Client: The target is a phosphatidylethanolamine-binding protein from Pseudomonadota, or possibly one domain of it: MQLSSSSFANGTTIPRRFTCDGEDRSPPLGWTGAPAGTGSFVLLCDDPDAPAKIWHHWAAYDIAADCVGLAEGAAQHAGKQGFKQATNDFRRPGYGGPCPPHRHGRHRYHFRLLALSIKHLPPGNDRSCQAVEREARKHLLAEAVLVGVYER

The starting binder is an antibody Fv: VH: QVQLQQSGPRLVRPSQTLSLTCAISGDGYALYYAFWSWIRQSPSRGLEWLGRTHFMKKRINDYAVSVKSRITVNPDTSRNQFTLQLNSVTPEDTALYYCARVGHELSPPAFDYWGQGTLVTVSS VL: QSALTQPASVSGSPGQSITISCTGTSSDIGANDYVSWYQQHPDKAPKVLLYDVSKRMSGVSSRFSGSKSGNTASLTISGLQAEDQADYHCSSETSDGLLVFGGGTKLTVL

Folding the sequences together gives this model.
Amino acid sequence: MQLSSSSFANGTTIPRRFTCDGEDRSPPLGWTGAPAGTGSFVLLCDDPDAPAKIWHHWAAYDIAADCVGLAEGAAQHAGKQGFKQATNDFRRPGYGGPCPPHRHGRHRYHFRLLALSIKHLPPGNDRSCQAVEREARKHLLAEAVLVGVYER
Amino acid sequence: QVQLQQSGPRLVRPSQTLSLTCAISGDGYALYYAFWSWIRQSPSRGLEWLGRTHFMKKRINDYAVSVKSRITVNPDTSRNQFTLQLNSVTPEDTALYYCARVGHELSPPAFDYWGQGTLVTVSS
Amino acid sequence: QSALTQPASVSGSPGQSITISCTGTSSDIGANDYVSWYQQHPDKAPKVLLYDVSKRMSGVSSRFSGSKSGNTASLTISGLQAEDQADYHCSSETSDGLLVFGGGTKLTVL
């Protein structure tokens, strides 16, 4: 299974329009090679370079099994696309773009696609990205990673 | 280590705006990977969360329903401080006011650093 | 009115165990595990003891423990000591992401 973006290559700079310095839009993402038996996808974005703990930027879940990508700005239109979104560590639903402190160096942002055996994550009241990932990993079939970098 | 130091007037007249400042000292990462709140305490209501802000991402502010129409919390990155403005105060706004931090180091977050408190009296 | 209900006061003798309850609704205590407990001595700011229902802050004695069942969280203090005499506050996050506190509990040790 492979995850890519039409707007940046793996290991390269995330364009400003997907960051707090621009419009904070979710990037366009595409994927191939989902395993047989995939019931849904979860898409995560995290900053493991944040101090103390990983900073969770995005978790989109219940993405349909026949889906092969998300268009630019999909986070702003999740209801129309039929997927749900967790509350990120900025305390907002959906996508919060890269926003590392000025002159604190380059941060790596991990976009992670999880293929799940189930169609819907079980209902729950914990809306966090961490809770979504923890539940998703109980049903995991495959995982793919795209890394983008950003510094201010 | 993070330290919070409060300043502002201790007496405010009814119908005026209560303004308090919380100055932050410590590690710069602590500033940017945290949420900053105002909390007040009175004998009749106990502790009451008023609102929060975030320094890195512009205007990520949340306010308690009870004060939402009257409150503004403003971050000031250049001075490492944030302010409370509470408009149209009444004697029921008399309280001990605290600023406090919710750091990302705790998961889920809790108020790990508090200011010293400022007793504000609303009286004519 | 506080959003979360705590007893106004609790008392115990040195060496005993006491429990302080914090009761909310399915929209706060019942909605998630974002429960924290604060100790407040006279003329001092609150100090966090527990977070995530039962996780102790560094340096907090294992005599302090926390639990949750349904819409009620509990703080248990075992082996009561004179310095445990303080006000205790619970806090939760609502399903809307807003923070709420209990009314506070005065613990008297005698």
């Amino acid at each position: 299974m492979q995850l890519s973006s039409s707007s940046f290559a793996n290991g390269t700079t995330i364009p400003r329009r997907f960051t707090c310095d621009g419009e904070d839009r979710s990037p366009p993402l595409g994927w191939t090679g989902a395993p047989a038996g995939t019931g849904s996808f979860v898409l995560l974005c995290d900053d493991p370079d944040a101090p103390a703990k990983i900073w969770h930027h995005w978790a989109a879940y219940d993405i349909a099994a026949d889906c092969v990508g998300l268009a630019e700005g999909a986070a702003q239109h999740a209801g129309k696309q039929g997927f749900k979104q967790a509350t990120n560590d900025f305390r907002r639903p959906g996508y919060g773009g890269p926003c590392p402190p000025h002159r604190h160096g380059r941060h790596r942002y991990h976009f992670r696609l999880l293929a799940l055996s189930i169609k819907h994550l079980p209902p729950g009241n914990d809306r966090s990205c961490q809770a979504v990932e923890r539940e998703a990993r109980k049903h995991l079939l495959a995982e793919a990673v795209l890394v983008g970098v950003y510094e201010r | 280590q993070v330290q919070l130091q409060q300043s502002g007037p201790r007496l405010v007249r009814p119908s005026q705006t209560l303004s308090l400042t919380c100055a932050i000292s410590g590690d710069g990462y602590a500033l940017y990977y945290a949420f900053w709140s105002w909390i007040r305490q009175s004998p009749s209501r106990g502790l009451e969360w008023l609102g929060r802000t975030h320094f890195m991402k512009k205007r990520i502010n949340d306010y308690a329903v009870s004060v939402k129409s009257r409150i503004t919390v403003n971050p000031d990155t250049s001075r490492n401080q944030f302010t409370l403005q509470l408009n149209s105060v009444t004697p029921e706004d008399t309280a001990l006011y605290y600023c406090a931090r919710v750091g990302h180091e705790l998961s889920p977050p809790a108020f790990d650093y508090w200011g010293q408190g400022t007793l504000v009296t609303v009286s004519s | 009115q506080s959003a979360l209900t705590q007893p106004a006061s609790v008392s115990g003798s040195p060496g005993q165990s006491i429990t302080i309850s914090c009761t909310g609704t399915s929209s706060d205590i019942g909605a998630n595990d974002y429960v924290s407990w604060y100790q407040q001595h006279p003329d001092k700011a609150p100090k966090v003891l527990l977070y995530d229902v039962s996780k102790r802050m560094s340096g907090v004695s294992s005599r302090f423990s926390g639990s949750k069942s349904g819409n009620t969280a509990s703080l248990t203090i075992s082996g009561l000591q004179a310095e445990d005499q303080a006000d205790y506050h619970c806090s939760s996050e609502t399903s809307d992401g807003l923070l709420v506190f209990g009314g506070g509990t005065k613990l008297t040790v005698l």

What is the site like?

Consultant: It is mostly loops. Trp55, Phe90, Cys99 and several prolines offer nonpolar surface, alongside charged Asp24, Lys53, Arg91 and Arg92. Binder residues are marked HC or LC for heavy or light chain, and unmarked residues are the target's. Numbering is sequential along each chain. All structures and binding effects here are computed, and none is experimentally tested.

Client: Each round is compared with the template, the best design so far. Is HC Y29V + M56L good or bad for binding?

Consultant: Very bad, by prediction, so the start remains the template. There, HC Tyr29 rests against Pro51, Pro101 and His104, hydrogen-bonding to that histidine, while HC Met56 touches Cys99. Valine lacks tyrosine's reach and hydroxyl, which may matter, but the variant cannot be placed reliably and neither substitution is isolated.

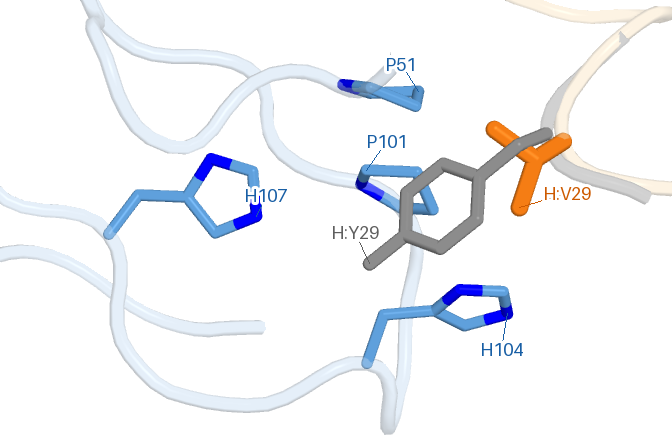
HC Y29V is overlaid on the template's pose, with the old side chain gray, the new one orange, and target Pro51, Pro101 and His104 blue. Here and below, any dashes link polar atoms that lie close in one sampled model; some don't hold up in repeat predictions, and the text doesn't count them.

Client: If HC H54L were the only difference from the template, would binding remain the same?

Consultant: No, predicted binding rises greatly, and this becomes the template. HC His54, in CDR-H2, contacts Phe90, whereas leucine reaches both Phe90 and Trp55. A nonpolar side chain probably suits these aromatic rings better than a polar imidazole does.

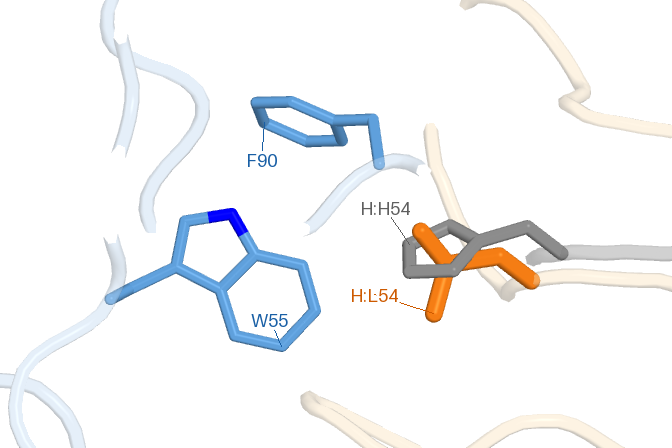
HC H54L is shown with target Trp55 and Phe90.

Client: Does HC K57R + LC A31I strengthen or weaken the complex?

Consultant: It is predicted to do neither, so the template stays. HC Lys57 only grazes Cys20 and Cys99. Arginine settles against both, reaches Phe90 and forms a salt bridge with Asp24. LC residue 31 just brushes Asn125 either way. The added contacts do not explain the level result.

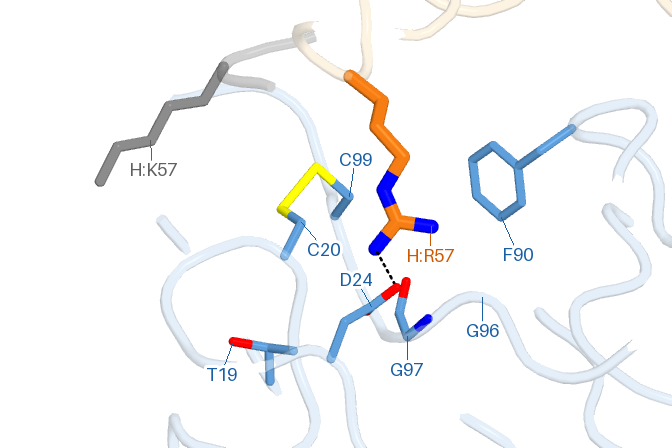
HC K57R appears near target Cys20, Asp24, Phe90 and Cys99, with the old binder overlaid on the new pose.

Client: Good or bad for binding: HC Y32G + M56I?

Consultant: Bad, with a large predicted loss. HC Tyr32 leans on Pro101, and glycine keeps no stable contact. HC Met56 touches Phe90 and Cys99, while isoleucine retains only Cys99. Both substitutions give up nonpolar packing, so either could be responsible.

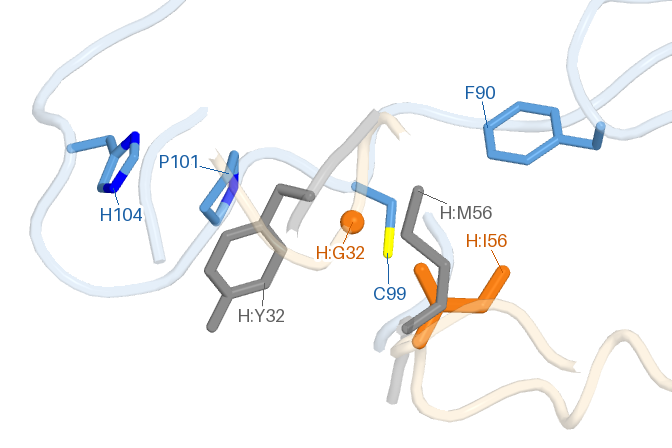
HC Y32G + M56I is shown with target Phe90, Cys99, Pro101 and His104.

Client: Would binding stay the same with just HC L54W + H104E?

Consultant: No, it is expected to fall steeply. HC Leu54 lies against Trp55 and Phe90, and HC His104, in CDR-H3, meets Lys53, Trp55 and Asp89 and hydrogen-bonds to the Ile54 backbone. Tryptophan may be too bulky, and glutamate may repel Asp89, but without a dependable pose for the variant these are guesses.

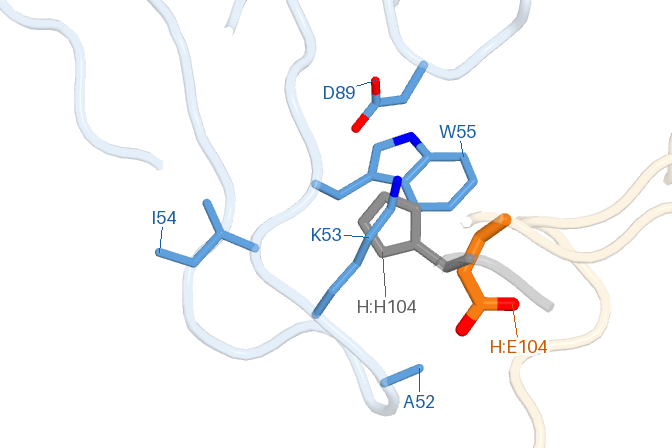
HC H104E is shown with target Lys53, Ile54, Trp55 and Asp89.

Client: Does HC Y32L + F35W make the complex stronger or weaker?

Consultant: Much weaker, in the model. The template has HC Tyr32 on Pro101 and HC Phe35 against Phe90 and Arg91. The variant's placement is uncertain. Leucine removes an aromatic face that suits proline, and tryptophan may crowd its neighbours, but their effects cannot be separated.

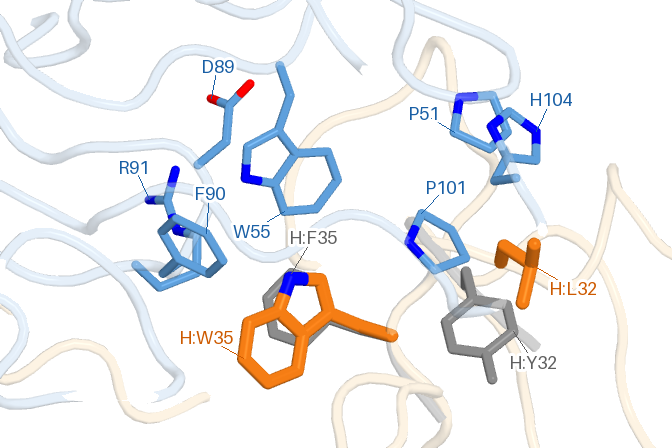
HC Y32L + F35W appears with target residues including Phe90, Arg91 and Pro101.

Client: Is HC Y33A + N61P good or bad for binding?

Consultant: The prediction is very bad, with no trustworthy binding geometry. HC Tyr33, in CDR-H1, nestles among Ala50, Pro51, Trp55 and Pro101, a space alanine could hardly fill. HC Asn61 only skims Arg92, although proline there could distort the backbone.

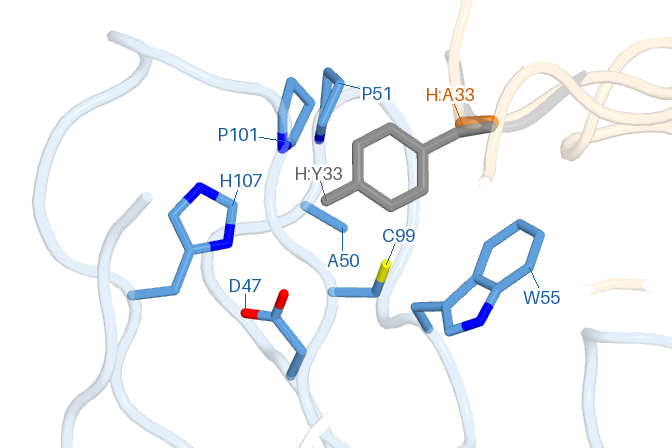
HC Y33A is overlaid on the template's pose near target Ala50, Pro51, Trp55 and Pro101.

Client: If HC Y33I + I60F were the only difference, would binding hold steady?

Consultant: No, computed binding drops sharply. Isoleucine is nonpolar but may not replace the broad ring of HC Tyr33 against Trp55 and the prolines. HC Ile60 contacts Phe90, where phenylalanine might be too large. The new contacts are unresolved, as is each substitution's share.

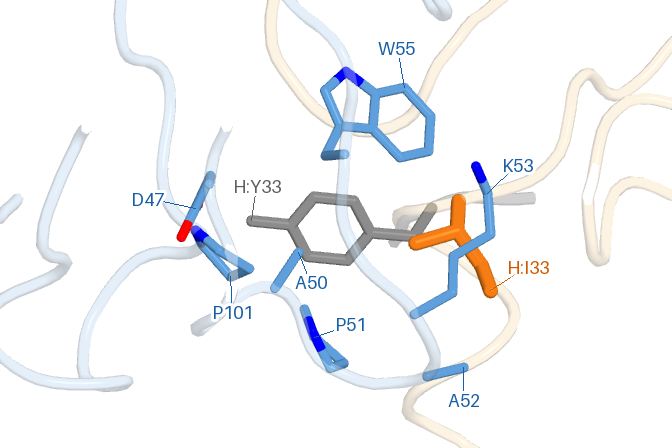
HC Y33I is shown with target Ala50, Pro51, Trp55 and Pro101.

Client: Does HC Y33K alone strengthen or weaken the complex?

Consultant: It greatly weakens the predicted complex, and this round isolates the position. No reliable pose emerges, but lysine trades the ring among Ala50, Pro51, Trp55 and Pro101 for a flexible, charged chain. A need for that ring would fit the alanine and isoleucine variants too.

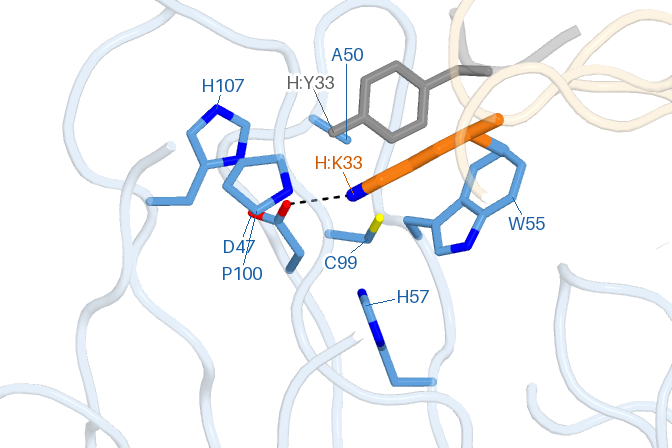
HC Y33K is shown with target Asp47, Ala50, Trp55 and Pro100.

Client: Good or bad: HC E105D + LC G97L?

Consultant: Good, by prediction, and both enter the template. LC Gly97, in CDR-L3, has no lasting contact, whereas leucine reaches Thr87. HC residue 105 only grazes Lys53 with either acid. The added packing is a plausible reason, though the gain belongs to the pair.

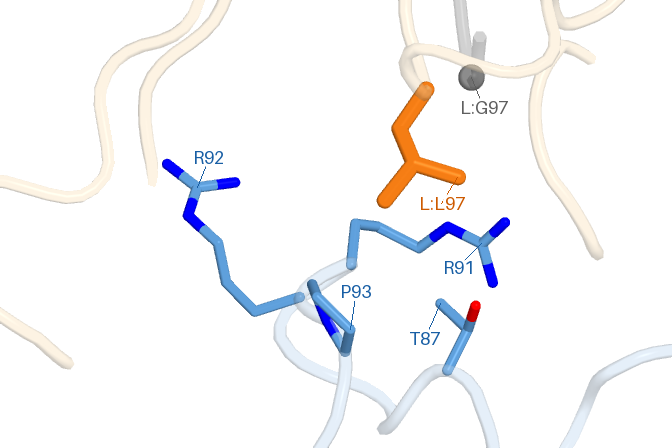
LC G97L is shown with target Thr87, Arg91, Arg92 and Pro93.

Client: With only HC M56L + D105E changed, would binding remain the same?

Consultant: Yes, it is expected to stay about the same, so the template stands. HC Met56 now contacts Trp55, Phe90 and Pro101, and leucine adds Pro100. HC Glu105 lies more fully against Lys53 than aspartate does. Elsewhere, HC Ile60 and HC Asn61 engage Arg92, and HC His104 meets Asp89, yet these extra contacts bring no clear benefit.

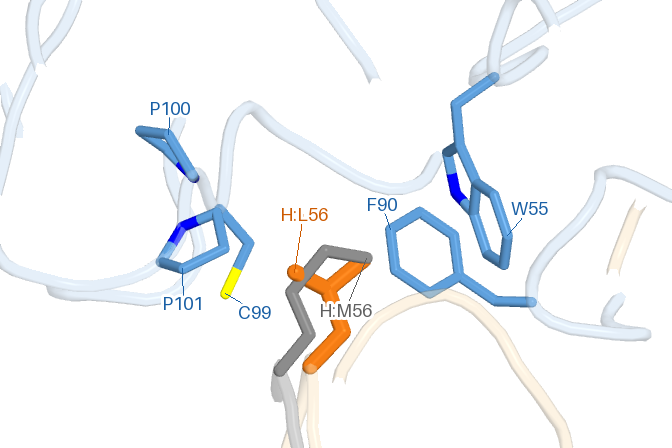
HC M56L is shown with target Trp55, Phe90, Pro100 and Pro101.

Client: Does HC R52E + M56W strengthen or weaken the complex?

Consultant: It weakens it severely in the model. HC Arg52 lies against Arg91, close to the like charges of Arg91 and Arg92, while glutamate makes a salt bridge with Arg91. HC Trp56 keeps methionine's contacts with Trp55 and Phe90 but exchanges Pro101 for Cys99. Among other shifts, HC Leu54 loses Trp55 and HC Arg59 approaches the positive Arg92. Either substitution might be unsettling the interface.

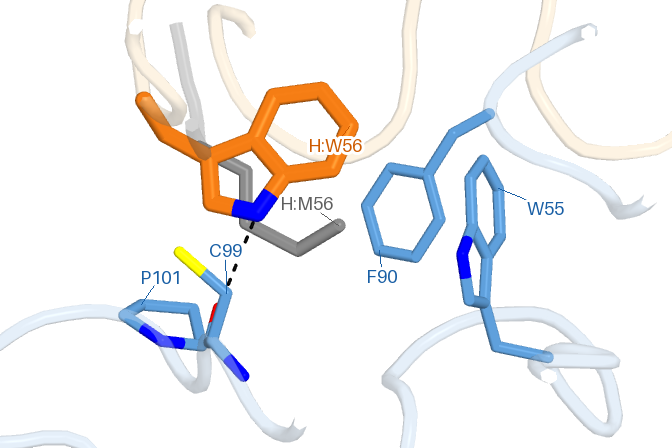
HC M56W is shown with target Trp55, Phe90, Cys99 and Pro101.

Client: Is HC R52E by itself good or bad?

Consultant: Bad, and the predicted loss is large. Glutamate again replaces a like-charge encounter with a salt bridge to Arg91. However, LC Glu93 loses its own bridge to Arg91, and HC Pro108 loses contact with it too. The new acid may compete for an arginine that already has a partner.

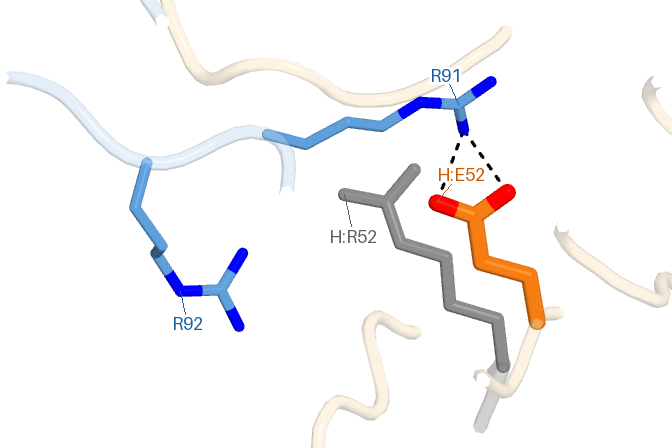
HC R52E is shown with target Arg91 and Arg92.

Client: If HC M56L + R59G were the only difference, would binding be unchanged?

Consultant: No, predicted binding increases, and both are kept. HC Leu56 again adds Pro100 to methionine's contacts. HC Arg59 has no consistent contact, while glycine brushes Arg92 and neighbouring HC Ile60 comes to rest on it. HC Tyr29 also shifts from Pro51 to Pro101 and the Arg103 backbone. Removing a positive charge near Arg92 or freeing the loop may help, but neither substitution is tried alone.

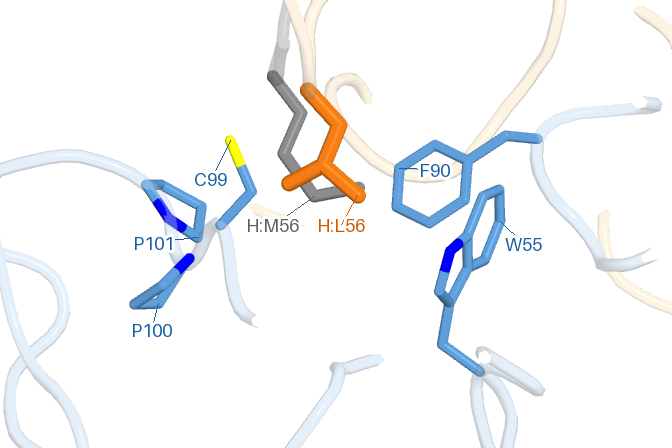
HC M56L appears with target Trp55, Phe90, Cys99, Pro100 and Pro101.

Client: Which design is best overall?

Consultant: The one with HC H54L + M56L + R59G + E105D and LC G97L, predicted to bind far better than the start: VH: QVQLQQSGPRLVRPSQTLSLTCAISGDGYALYYAFWSWIRQSPSRGLEWLGRTLFLKKGINDYAVSVKSRITVNPDTSRNQFTLQLNSVTPEDTALYYCARVGHDLSPPAFDYWGQGTLVTVSS VL: QSALTQPASVSGSPGQSITISCTGTSSDIGANDYVSWYQQHPDKAPKVLLYDVSKRMSGVSSRFSGSKSGNTASLTISGLQAEDQADYHCSSETSDLLLVFGGGTKLTVL

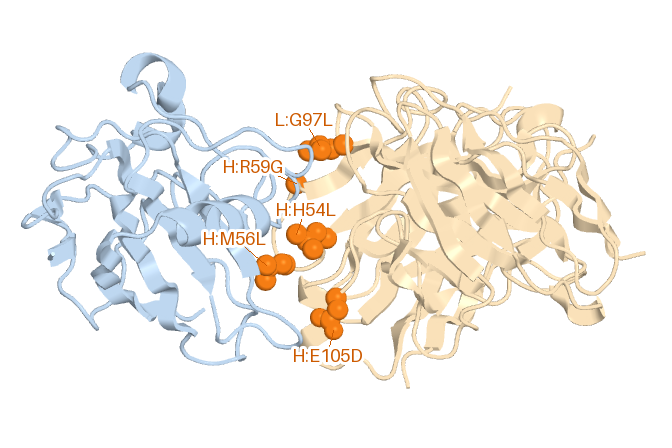
The whole final complex shows the target in pale blue, the binder in pale orange, and side chains that differ from the start as orange spheres.

Client: What does this target want from a binder?

Consultant: The predictions favor aromatic CDR-H1 residues against Pro51 and Pro101. The evidence is clearest for HC Tyr33, since HC Tyr29 and HC Tyr32 change only alongside other substitutions. Against Trp55 and Phe90 they favor medium-sized nonpolar side chains: leucine at HC 54, and leucine or methionine at HC 56.

Around that core, the confidently modelled final interface pairs HC Lys57 with Asp24, HC Asp62 with Arg92, and LC Glu93 with Arg91, which HC Phe35 and LC Leu97 also touch.

The predictions argue against lysine at HC 33 and glutamate at HC 52, however attractive the latter's charge looks. More tentatively, they discourage tryptophan at HC 35, 54 or 56 and glutamate at HC 104. Overall, they favor filling the nonpolar surface without crowding it, while leaving Arg91 paired with LC Glu93.